Engineer: The target is a competence protein from Lactobacillus: MRCLMCDSKFLPEMDFRKIFSLFNDLNQKLCHSCQGKFSYVVGGCSNCQSPRVENGLCRDCRAWQKAEKILLKNTAVCYYNQAFHDLSVAYKRYGDYQMKEVLKYLASPALKNFDADYYIPIPTTQSHIKKRGYDTISEVFDGLVPLSPFLSKVDGQKSQGEKNRQERLQTPQTFYIKTSATIKTGSKILLLDDIYTTGRTLYHARNAIFTAYPNVKIESFTISR

The starting nanobody, numbered sequentially along its chain, is: QVQLQESGGGLVQAGGSLRLSCAGSGRTSDLVQIAWFRQAPGKEREFVSSIQLFAGNTVYRDSVKGRFTIARDNAANAVYLQMNSLKPEDTAVYYCAAVGPGGRLDYWGQGTQVTVSS

Computed backbone of the complex, before any changes:
Amino acid sequence: MRCLMCDSKFLPEMDFRKIFSLFNDLNQKLCHSCQGKFSYVVGGCSNCQSPRVENGLCRDCRAWQKAEKILLKNTAVCYYNQAFHDLSVAYKRYGDYQMKEVLKYLASPALKNFDADYYIPIPTTQSHIKKRGYDTISEVFDGLVPLSPFLSKVDGQKSQGEKNRQERLQTPQTFYIKTSATIKTGSKILLLDDIYTTGRTLYHARNAIFTAYPNVKIESFTISR
Amino acid sequence: QVQLQESGGGLVQAGGSLRLSCAGSGRTSDLVQIAWFRQAPGKEREFVSSIQLFAGNTVYRDSVKGRFTIARDNAANAVYLQMNSLKPEDTAVYYCAAVGPGGRLDYWGQGTQVTVSS
Repeated sequence: MRCLMCDSKFLPEMDFRKIFSLFNDLNQKLCHSCQGKFSYVVGGCSNCQSPRVENGLCRDCRAWQKAEKILLKNTAVCYYNQAFHDLSVAYKRYGDYQMKEVLKYLASPALKNFDADYYIPIPTTQSHIKKRGYDTISEVFDGLVPLSPFLSKVDGQKSQGEKNRQERLQTPQTFYIKTSATIKTGSKILLLDDIYTTGRTLYHARNAIFTAYPNVKIESFTISR
Repeated sequence: QVQLQESGGGLVQAGGSLRLSCAGSGRTSDLVQIAWFRQAPGKEREFVSSIQLFAGNTVYRDSVKGRFTIARDNAANAVYLQMNSLKPEDTAVYYCAAVGPGGRLDYWGQGTQVTVSS
């Protein structure tokens, strides 16, 4: 087999139990060297898995608990390191299709542990979709879970009549629920994004959903944090 | 299959040191990361430290940073956890775990008891 990252030939892991499950062995797409370049999340903050934890919650999640009262639980696959940076740049900046497949490969095993009613990808702006011809997050998760693209993001606010234009232009993008969205009361929602840093993007998306559908359970999944 | 075996646990006074070792047997060449976890009585199991086997990068829980050191033994197939300045709150069963090629914690040791007396 050829590694998706380095294009080197390698032999997939084989043992007698995996021989009877040939489809599981055929899914190995990275050689051992490339697989080992990622730093996998194995613990940390009870809410977002940050390694910067002392007593259950990290500093950022304590701040979110004060600000939002209800935490957004995030599950991540790996920590953001140079290997993940290079992967992300190759896909998002240079459009490398094989790097999309590496992102899918990293995400797939962890996503199998979720049983959500809706999998809602974090959208990019309409201007970026027009420029690139596709939504980068939706393309990574397509085929892994059934996507419900119920969120939209627009460039800036339609604000008017004020003196601090620089501050208004620096306001983060606003998410809102598409009119085509139908979400049942009591549903479980998994928000999907590529990178978790402080959680700001995901909390804004969650709050947009809560505004329209207050009786749902929302968690998030990212490939990196 | 991979089997992991912890050793080096025991009873130590506060401020003392212990060195835990995680030895692997079987098909260990496919492992990518080793982690230590601990579980005190009546508490949930918690992450302590991890090491990337290829690149050597380490991660530590904040409460052990500067006191604990995870490293690979140059004798191969072993990872150790050097625990210095031990506190009574470090008392727990310590588990070694390994990340396989799928990025999951597939393999766990049986655990070794660490008891820190005040």

Analyst: All structures and binding effects here are computed, not measured.

Engineer: Up, down or flat: how does tryptophan in place of the binder's Ser50 affect binding?

Analyst: Down, by prediction. Ser50, in CDR2, only grazes the target's Val42. Tryptophan may be too bulky there, but the variant cannot be placed reliably on the target.

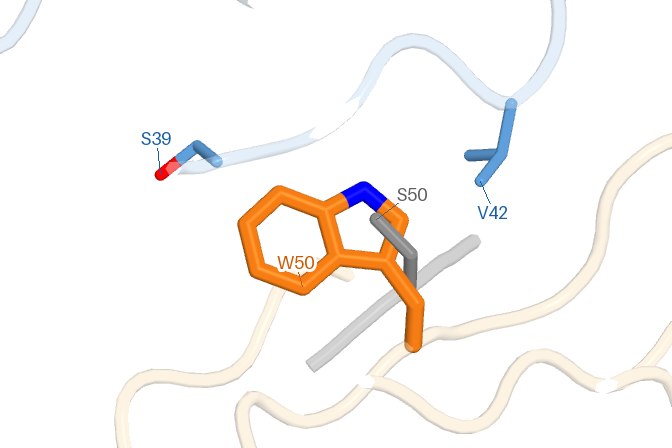
Tryptophan (orange) in place of Ser50 (gray), with target residues Ser39 and Val42 (blue). Only one of the repeated predictions is pictured each time, with dashes for its possible hydrogen bonds; the text counts only contacts that most of the models share.

Engineer: With histidine in place of the binder's Leu31, threonine in place of Pro101 and tyrosine in place of Gly103, is binding tightened or loosened?

Analyst: Loosened, as modelled. In the template, meaning the best design so far, the backbones of Leu31 (CDR1) and Pro101 (CDR3) hydrogen-bond to the target's His32 and Gln35 respectively, while Gly103 skims its Gln35 and Tyr40. The new arrangement is uncertain, so no single substitution takes the blame.

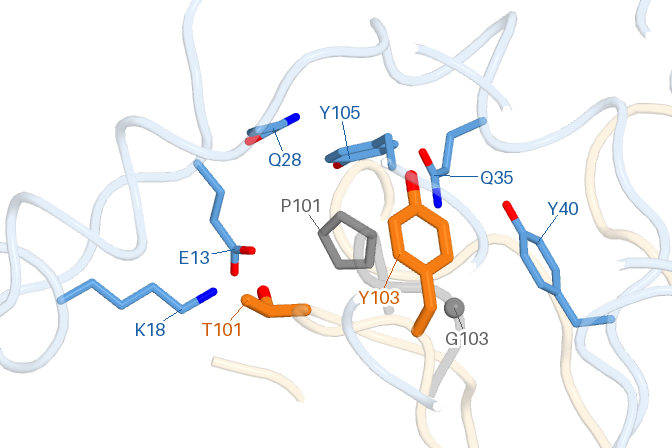
Tyrosine in place of Gly103 and threonine in place of Pro101, overlaid on the template's pose with target Gln35 and Tyr40.

Engineer: Does leucine in place of the binder's Ala35, with glutamate in place of Leu105, hold the target more firmly?

Analyst: No, less firmly, the prediction says. Leu105 in CDR3 rests against the target's Val42, which Ala35 in CDR1 just reaches. No dependable structure emerges, though charge or crowding beside that nonpolar valine could be costly.

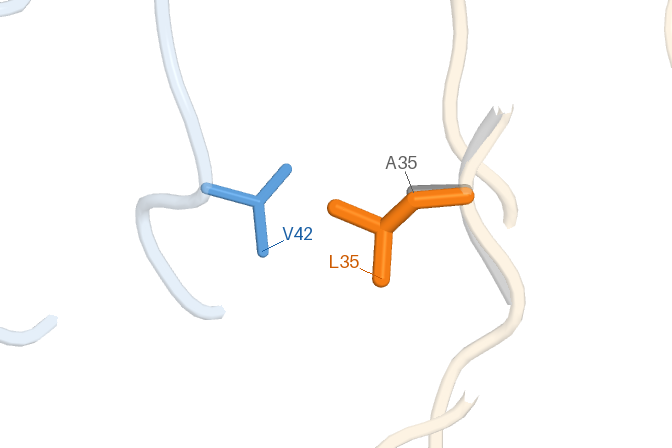
Leucine in place of Ala35, overlaid on the template's pose with target Val42.

Engineer: What is predicted for glutamate in place of the binder's Asp30, glycine in place of Ser50 and leucine in place of Arg104?

Analyst: Decline. Asp30 in CDR1 lies near the target's similarly negative Glu13, and glutamate keeps that charge. Ser50 and CDR3's Arg104 merely brush the target's Val42 and Pro109. With the variant's placement unresolved, the cause is unclear.

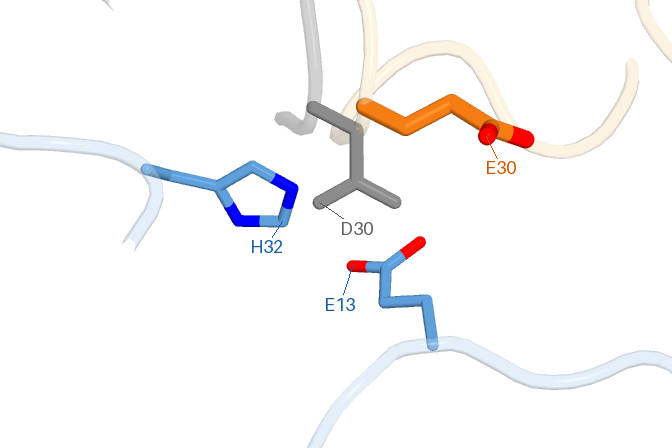
Glutamate in place of Asp30, with target Glu13 and His32.

Engineer: Up, down or flat for leucine in place of Pro101, serine in place of Gly102 and lysine in place of Arg104, all in CDR3?

Analyst: About flat, as computed, so the template stays. Leu101 keeps the backbone bond to the target's Gln35 and adds packing there and on His32, while Ser102 and Lys104 make only glancing contact. Elsewhere, binder Ala35 settles against target Val42, but binder Val59 leaves target Pro51 and Tyr79, perhaps cancelling the gains.

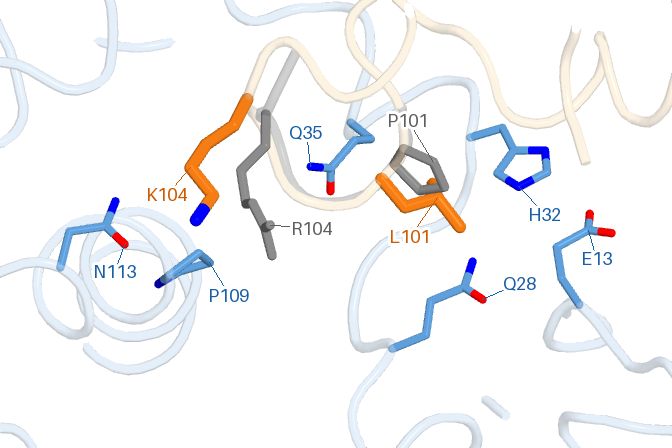
Leucine in place of Pro101 and lysine in place of Arg104, with target His32, Gln35, Pro109 and Asn113.

Engineer: Do leucine in place of Val32 and isoleucine in place of Ala35, both in CDR1, tighten or loosen binding?

Analyst: They loosen it, by the look of the prediction. Val32 sits against the target's Gln35, Gly36 and Tyr40, and Ala35 beside its Val42. Both substitutions add bulk, and without a trustworthy structure their effects cannot be separated.

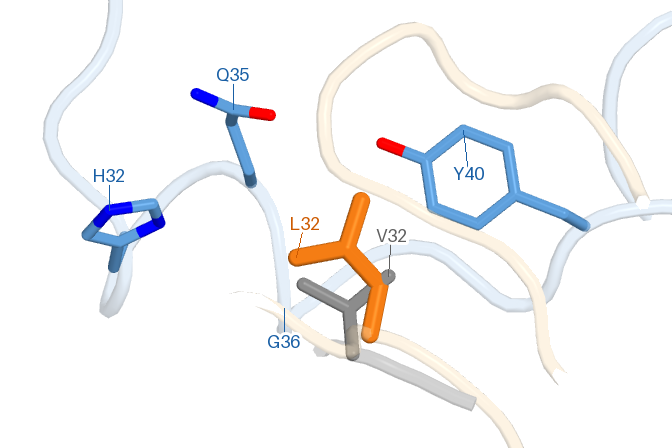
Leucine in place of Val32, with target His32, Gln35, Gly36 and Tyr40.

Engineer: Is the target held more firmly with phenylalanine in place of Leu105 and serine in place of Tyr107 in CDR3?

Analyst: No, less firmly in the prediction, which finds no convincing fit. Tyr107 has no lasting target contact, whereas Leu105 meets the target's Val42. A rigid ring may fit poorly there, or Tyr107 may support the loop.

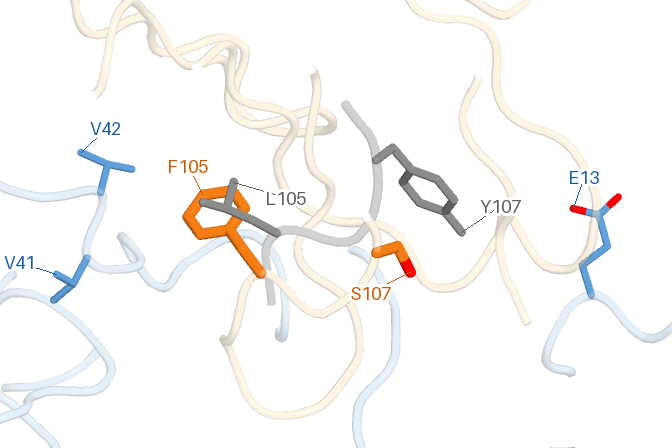
Phenylalanine in place of Leu105 and serine in place of Tyr107, with target Glu13, Val41 and Val42.

Engineer: Give me a verdict on lysine in place of Phe54 in CDR2, with leucine in place of Pro101.

Analyst: Improvement, as predicted, and this becomes the template. Phe54 lies against the target's Gly36, whereas Lys54 both packs against and hydrogen-bonds to its Ser33, a plausible match of amine and hydroxyl. Leu101 trades the bond to target Gln35 for packing on Glu13, and binder Asp62 gains a backbone bond with target Pro51. Neither substitution earns the credit alone.

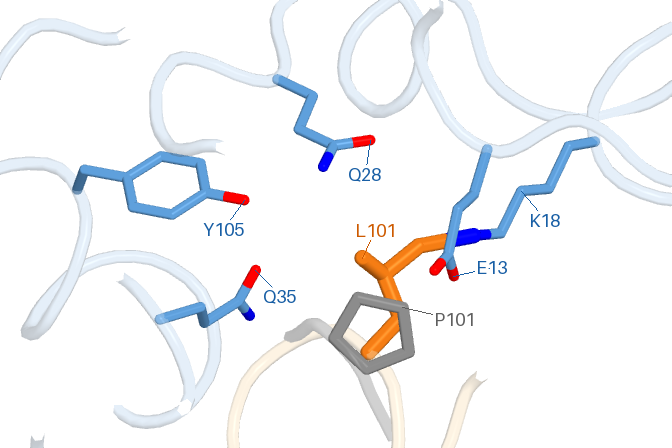
Leucine in place of Pro101, with target Glu13, Gln28 and Gln35.

Engineer: Which way does binding move with tyrosine in place of the binder's Leu101 and glutamine in place of Leu105?

Analyst: Far down, by prediction. These leucines contact the target's Glu13 and Val42 respectively. Polar glutamine is probably a poor partner for valine, although the modelled complex is too uncertain to show it.

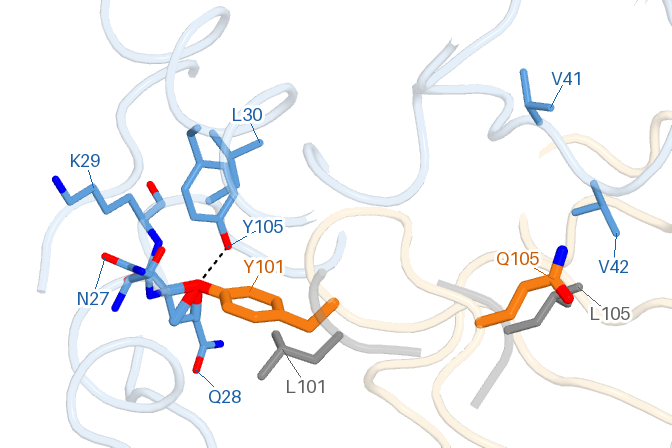
Tyrosine in place of Leu101 and glutamine in place of Leu105, with target Gln28, Val42 and Tyr105.

Engineer: Tightened or loosened with alanine in place of the binder's Ser50, aspartate in place of Gly102 and serine in place of Leu105?

Analyst: Greatly loosened, as computed, with no reliable binding geometry. Ser50 and Gly102 touch the target only lightly, so losing leucine's packing on target Val42 is my suspicion. Every variant replacing Leu105 has fared worse, though always alongside other substitutions.

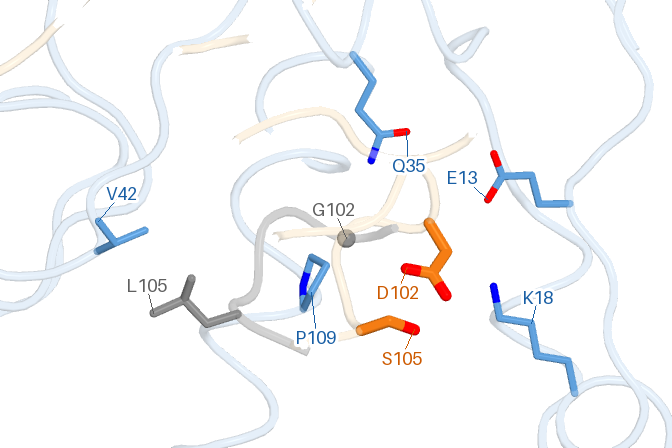
Aspartate in place of Gly102 and serine in place of Leu105, overlaid on the template's pose with target Gln35, Val42 and Pro109.

Engineer: Do leucine in place of the binder's Ala55, glutamate in place of Asn57 and threonine in place of Gly102 give a firmer hold?

Analyst: Yes, a far firmer one is predicted, and all three enter the template. In CDR2, Ala55 has no stable contact, but Leu55 lies against the target's Lys37, whose long carbon chain can suit leucine. Asn57 scarcely reaches target Asn81, whereas the longer Glu57 packs against it and hydrogen-bonds to both it and Ser39. Thr102 only skims target Pro109.

Nearby, binder Gln52 and Lys54 gain packing on target Gly36, while Gln52 gives up its hold on target Phe38 and Ser39. The added reach of CDR2 probably explains the gain, but no substitution is isolated.

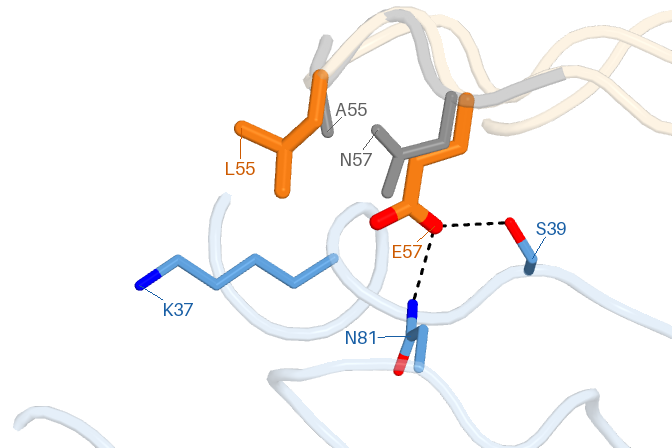
Glutamate in place of Asn57 and leucine in place of Ala55, with target Lys37, Ser39 and Asn81.

Engineer: Briefly, what is the consequence of asparagine in place of the binder's Asp30 and tyrosine in place of Leu101?

Analyst: Essentially none is predicted, so the template stands. Asn30 meets the target's Glu13 without the like charge. Leu101, in this template, lies against target His32 and Gln35. Tyr101 shifts to target Glu13 and Gln28, keeps the backbone bond to Gln35 and adds another to Tyr105. Binder Gln52 loses contacts with target Gly36 and Lys37, which may offset this.

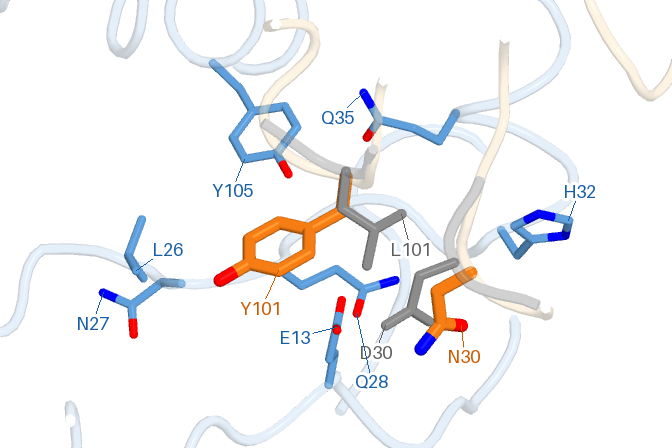
Tyrosine in place of Leu101 and asparagine in place of Asp30, with target Glu13, Gln28, Gln35 and Tyr105.

Engineer: Up, down or flat for glycine in place of Val99 and threonine in place of Arg104 in CDR3?

Analyst: Sharply down, as modelled. Val99 presses on the target's Tyr40, and Arg104 brushes its helix at Pro109, Ala110 and Asn113. Neither replacement keeps a steady contact, presumably because both are too short.

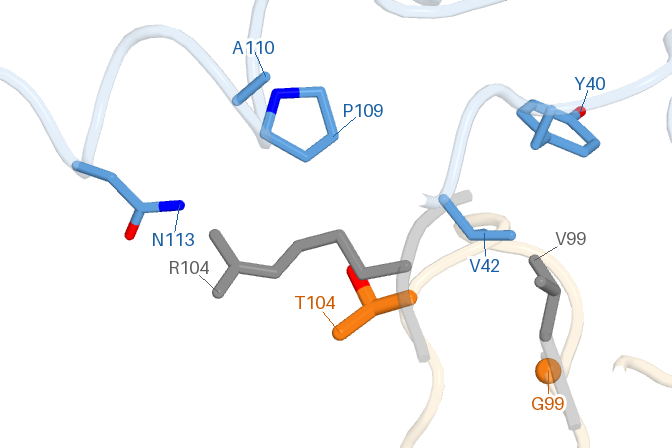
Threonine in place of Arg104 and glycine in place of Val99, with target Tyr40, Pro109, Ala110 and Asn113.

Engineer: Does leucine in place of the binder's Val32, alone, tighten or loosen binding?

Analyst: It tightens predicted binding and joins the template. Leu32 retains the target's Gln35 and Tyr40 and exchanges Gly36 for His32, so its extra length seems to fit better along that helix. This casts suspicion on isoleucine at binder position 35 in the earlier pairing, although the template has changed since.

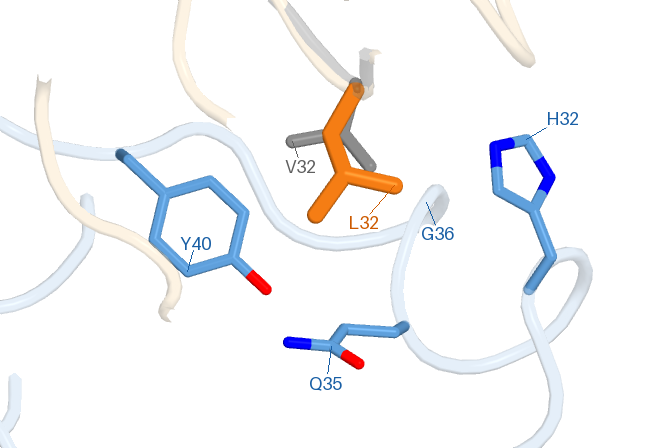
Leucine in place of Val32, with target His32, Gln35, Gly36 and Tyr40.

Engineer: Does methionine in place of the binder's Ala35 leave the target more firmly bound?

Analyst: No, much less firmly, by prediction. Methionine packs against the target's Val42, which alanine hardly reaches. However, binder Leu31 and Asp62 lose their backbone bonds to target His32 and Pro51, and binder Ser63 leaves target Glu54. The larger side chain may wedge the surfaces apart.

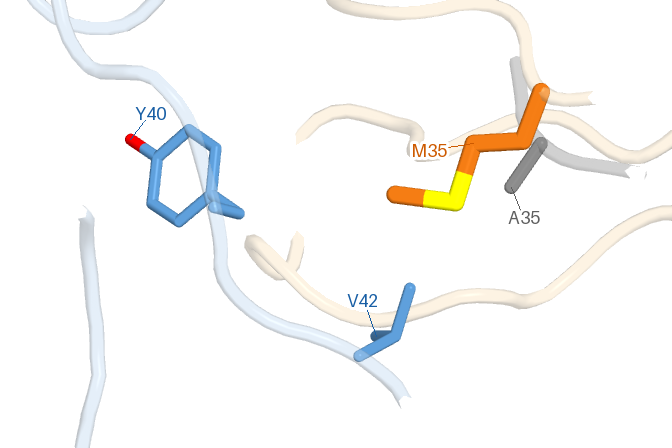
Methionine in place of Ala35, with target Tyr40 and Val42.

Engineer: What follows from asparagine in place of the binder's Glu57 and tryptophan in place of Arg104?

Analyst: Decline, predicted to be large. Asn57 loses glutamate's hydrogen bonds to the target's Ser39 and Asn81. Trp104 rests on target Pro109 and Ala110, as Arg104 now does, making position 57 the likelier cause. Binder Arg27 and Gln52 gain bonds to the target backbone at Met14 and Phe38, but Gln52 stops packing on Gly36 and Lys37.

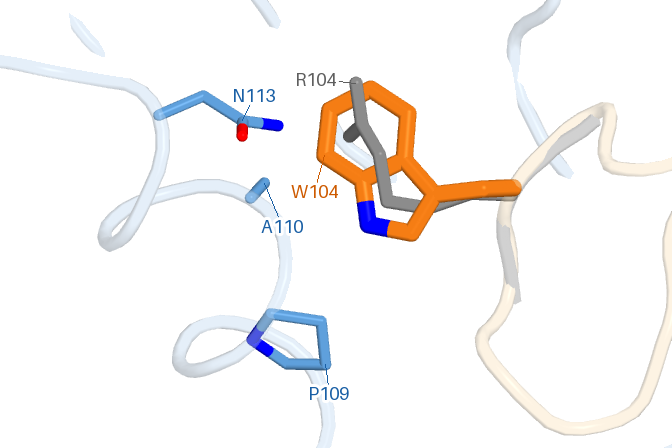
Tryptophan in place of Arg104, with target Pro109, Ala110 and Asn113.

Engineer: Which design is best overall?

Analyst: The template carrying Leu32, Lys54, Leu55, Glu57, Leu101 and Thr102. It is predicted to bind far better than the starting nanobody, with a confidently modelled interface. Its sequence is: QVQLQESGGGLVQAGGSLRLSCAGSGRTSDLLQIAWFRQAPGKEREFVSSIQLKLGETVYRDSVKGRFTIARDNAANAVYLQMNSLKPEDTAVYYCAAVGLTGRLDYWGQGTQVTVSS

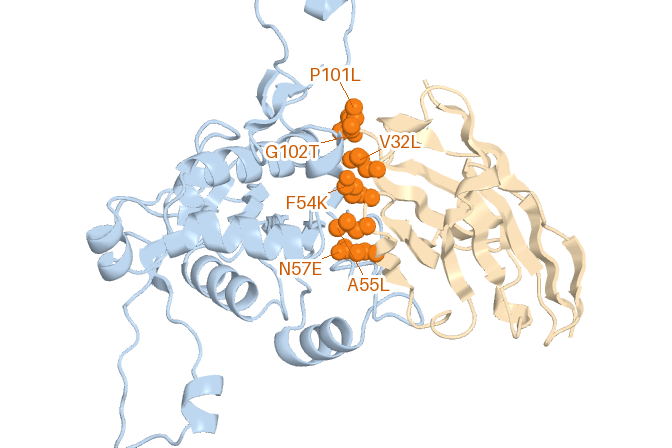
The final complex, with the target pale blue, the binder pale orange and the substituted side chains as orange spheres.

Engineer: What does this target want from a binder?

Analyst: The predictions favor nonpolar cover for the target loop bearing Tyr40 and Val42. Binder Leu32 and Val99 meet the tyrosine while Gln33 bonds to its backbone, and Leu105 joins framework Phe37 and Phe47 around the valine.

In CDR2 they favor side chains with reach: Lys54 hydrogen-bonding to target Ser33, Leu55 lying against target Lys37, and Glu57 accepting hydrogen bonds from target Ser39 and Asn81. Polar Gln52 holds the target backbone at Gly36 and Lys37, and the long Arg104 of CDR3 reaches target Pro109 and Ala110. The backbone bonds from binder positions 29, 31, 62 and 101 also look worth preserving.

The predictions argue against enlarging the binder's Ala35 or putting tryptophan at position 50. Less certainly, since those substitutions come in groups, they also disfavor replacing Leu105, shortening Glu57, or trimming Val99 and Arg104 together.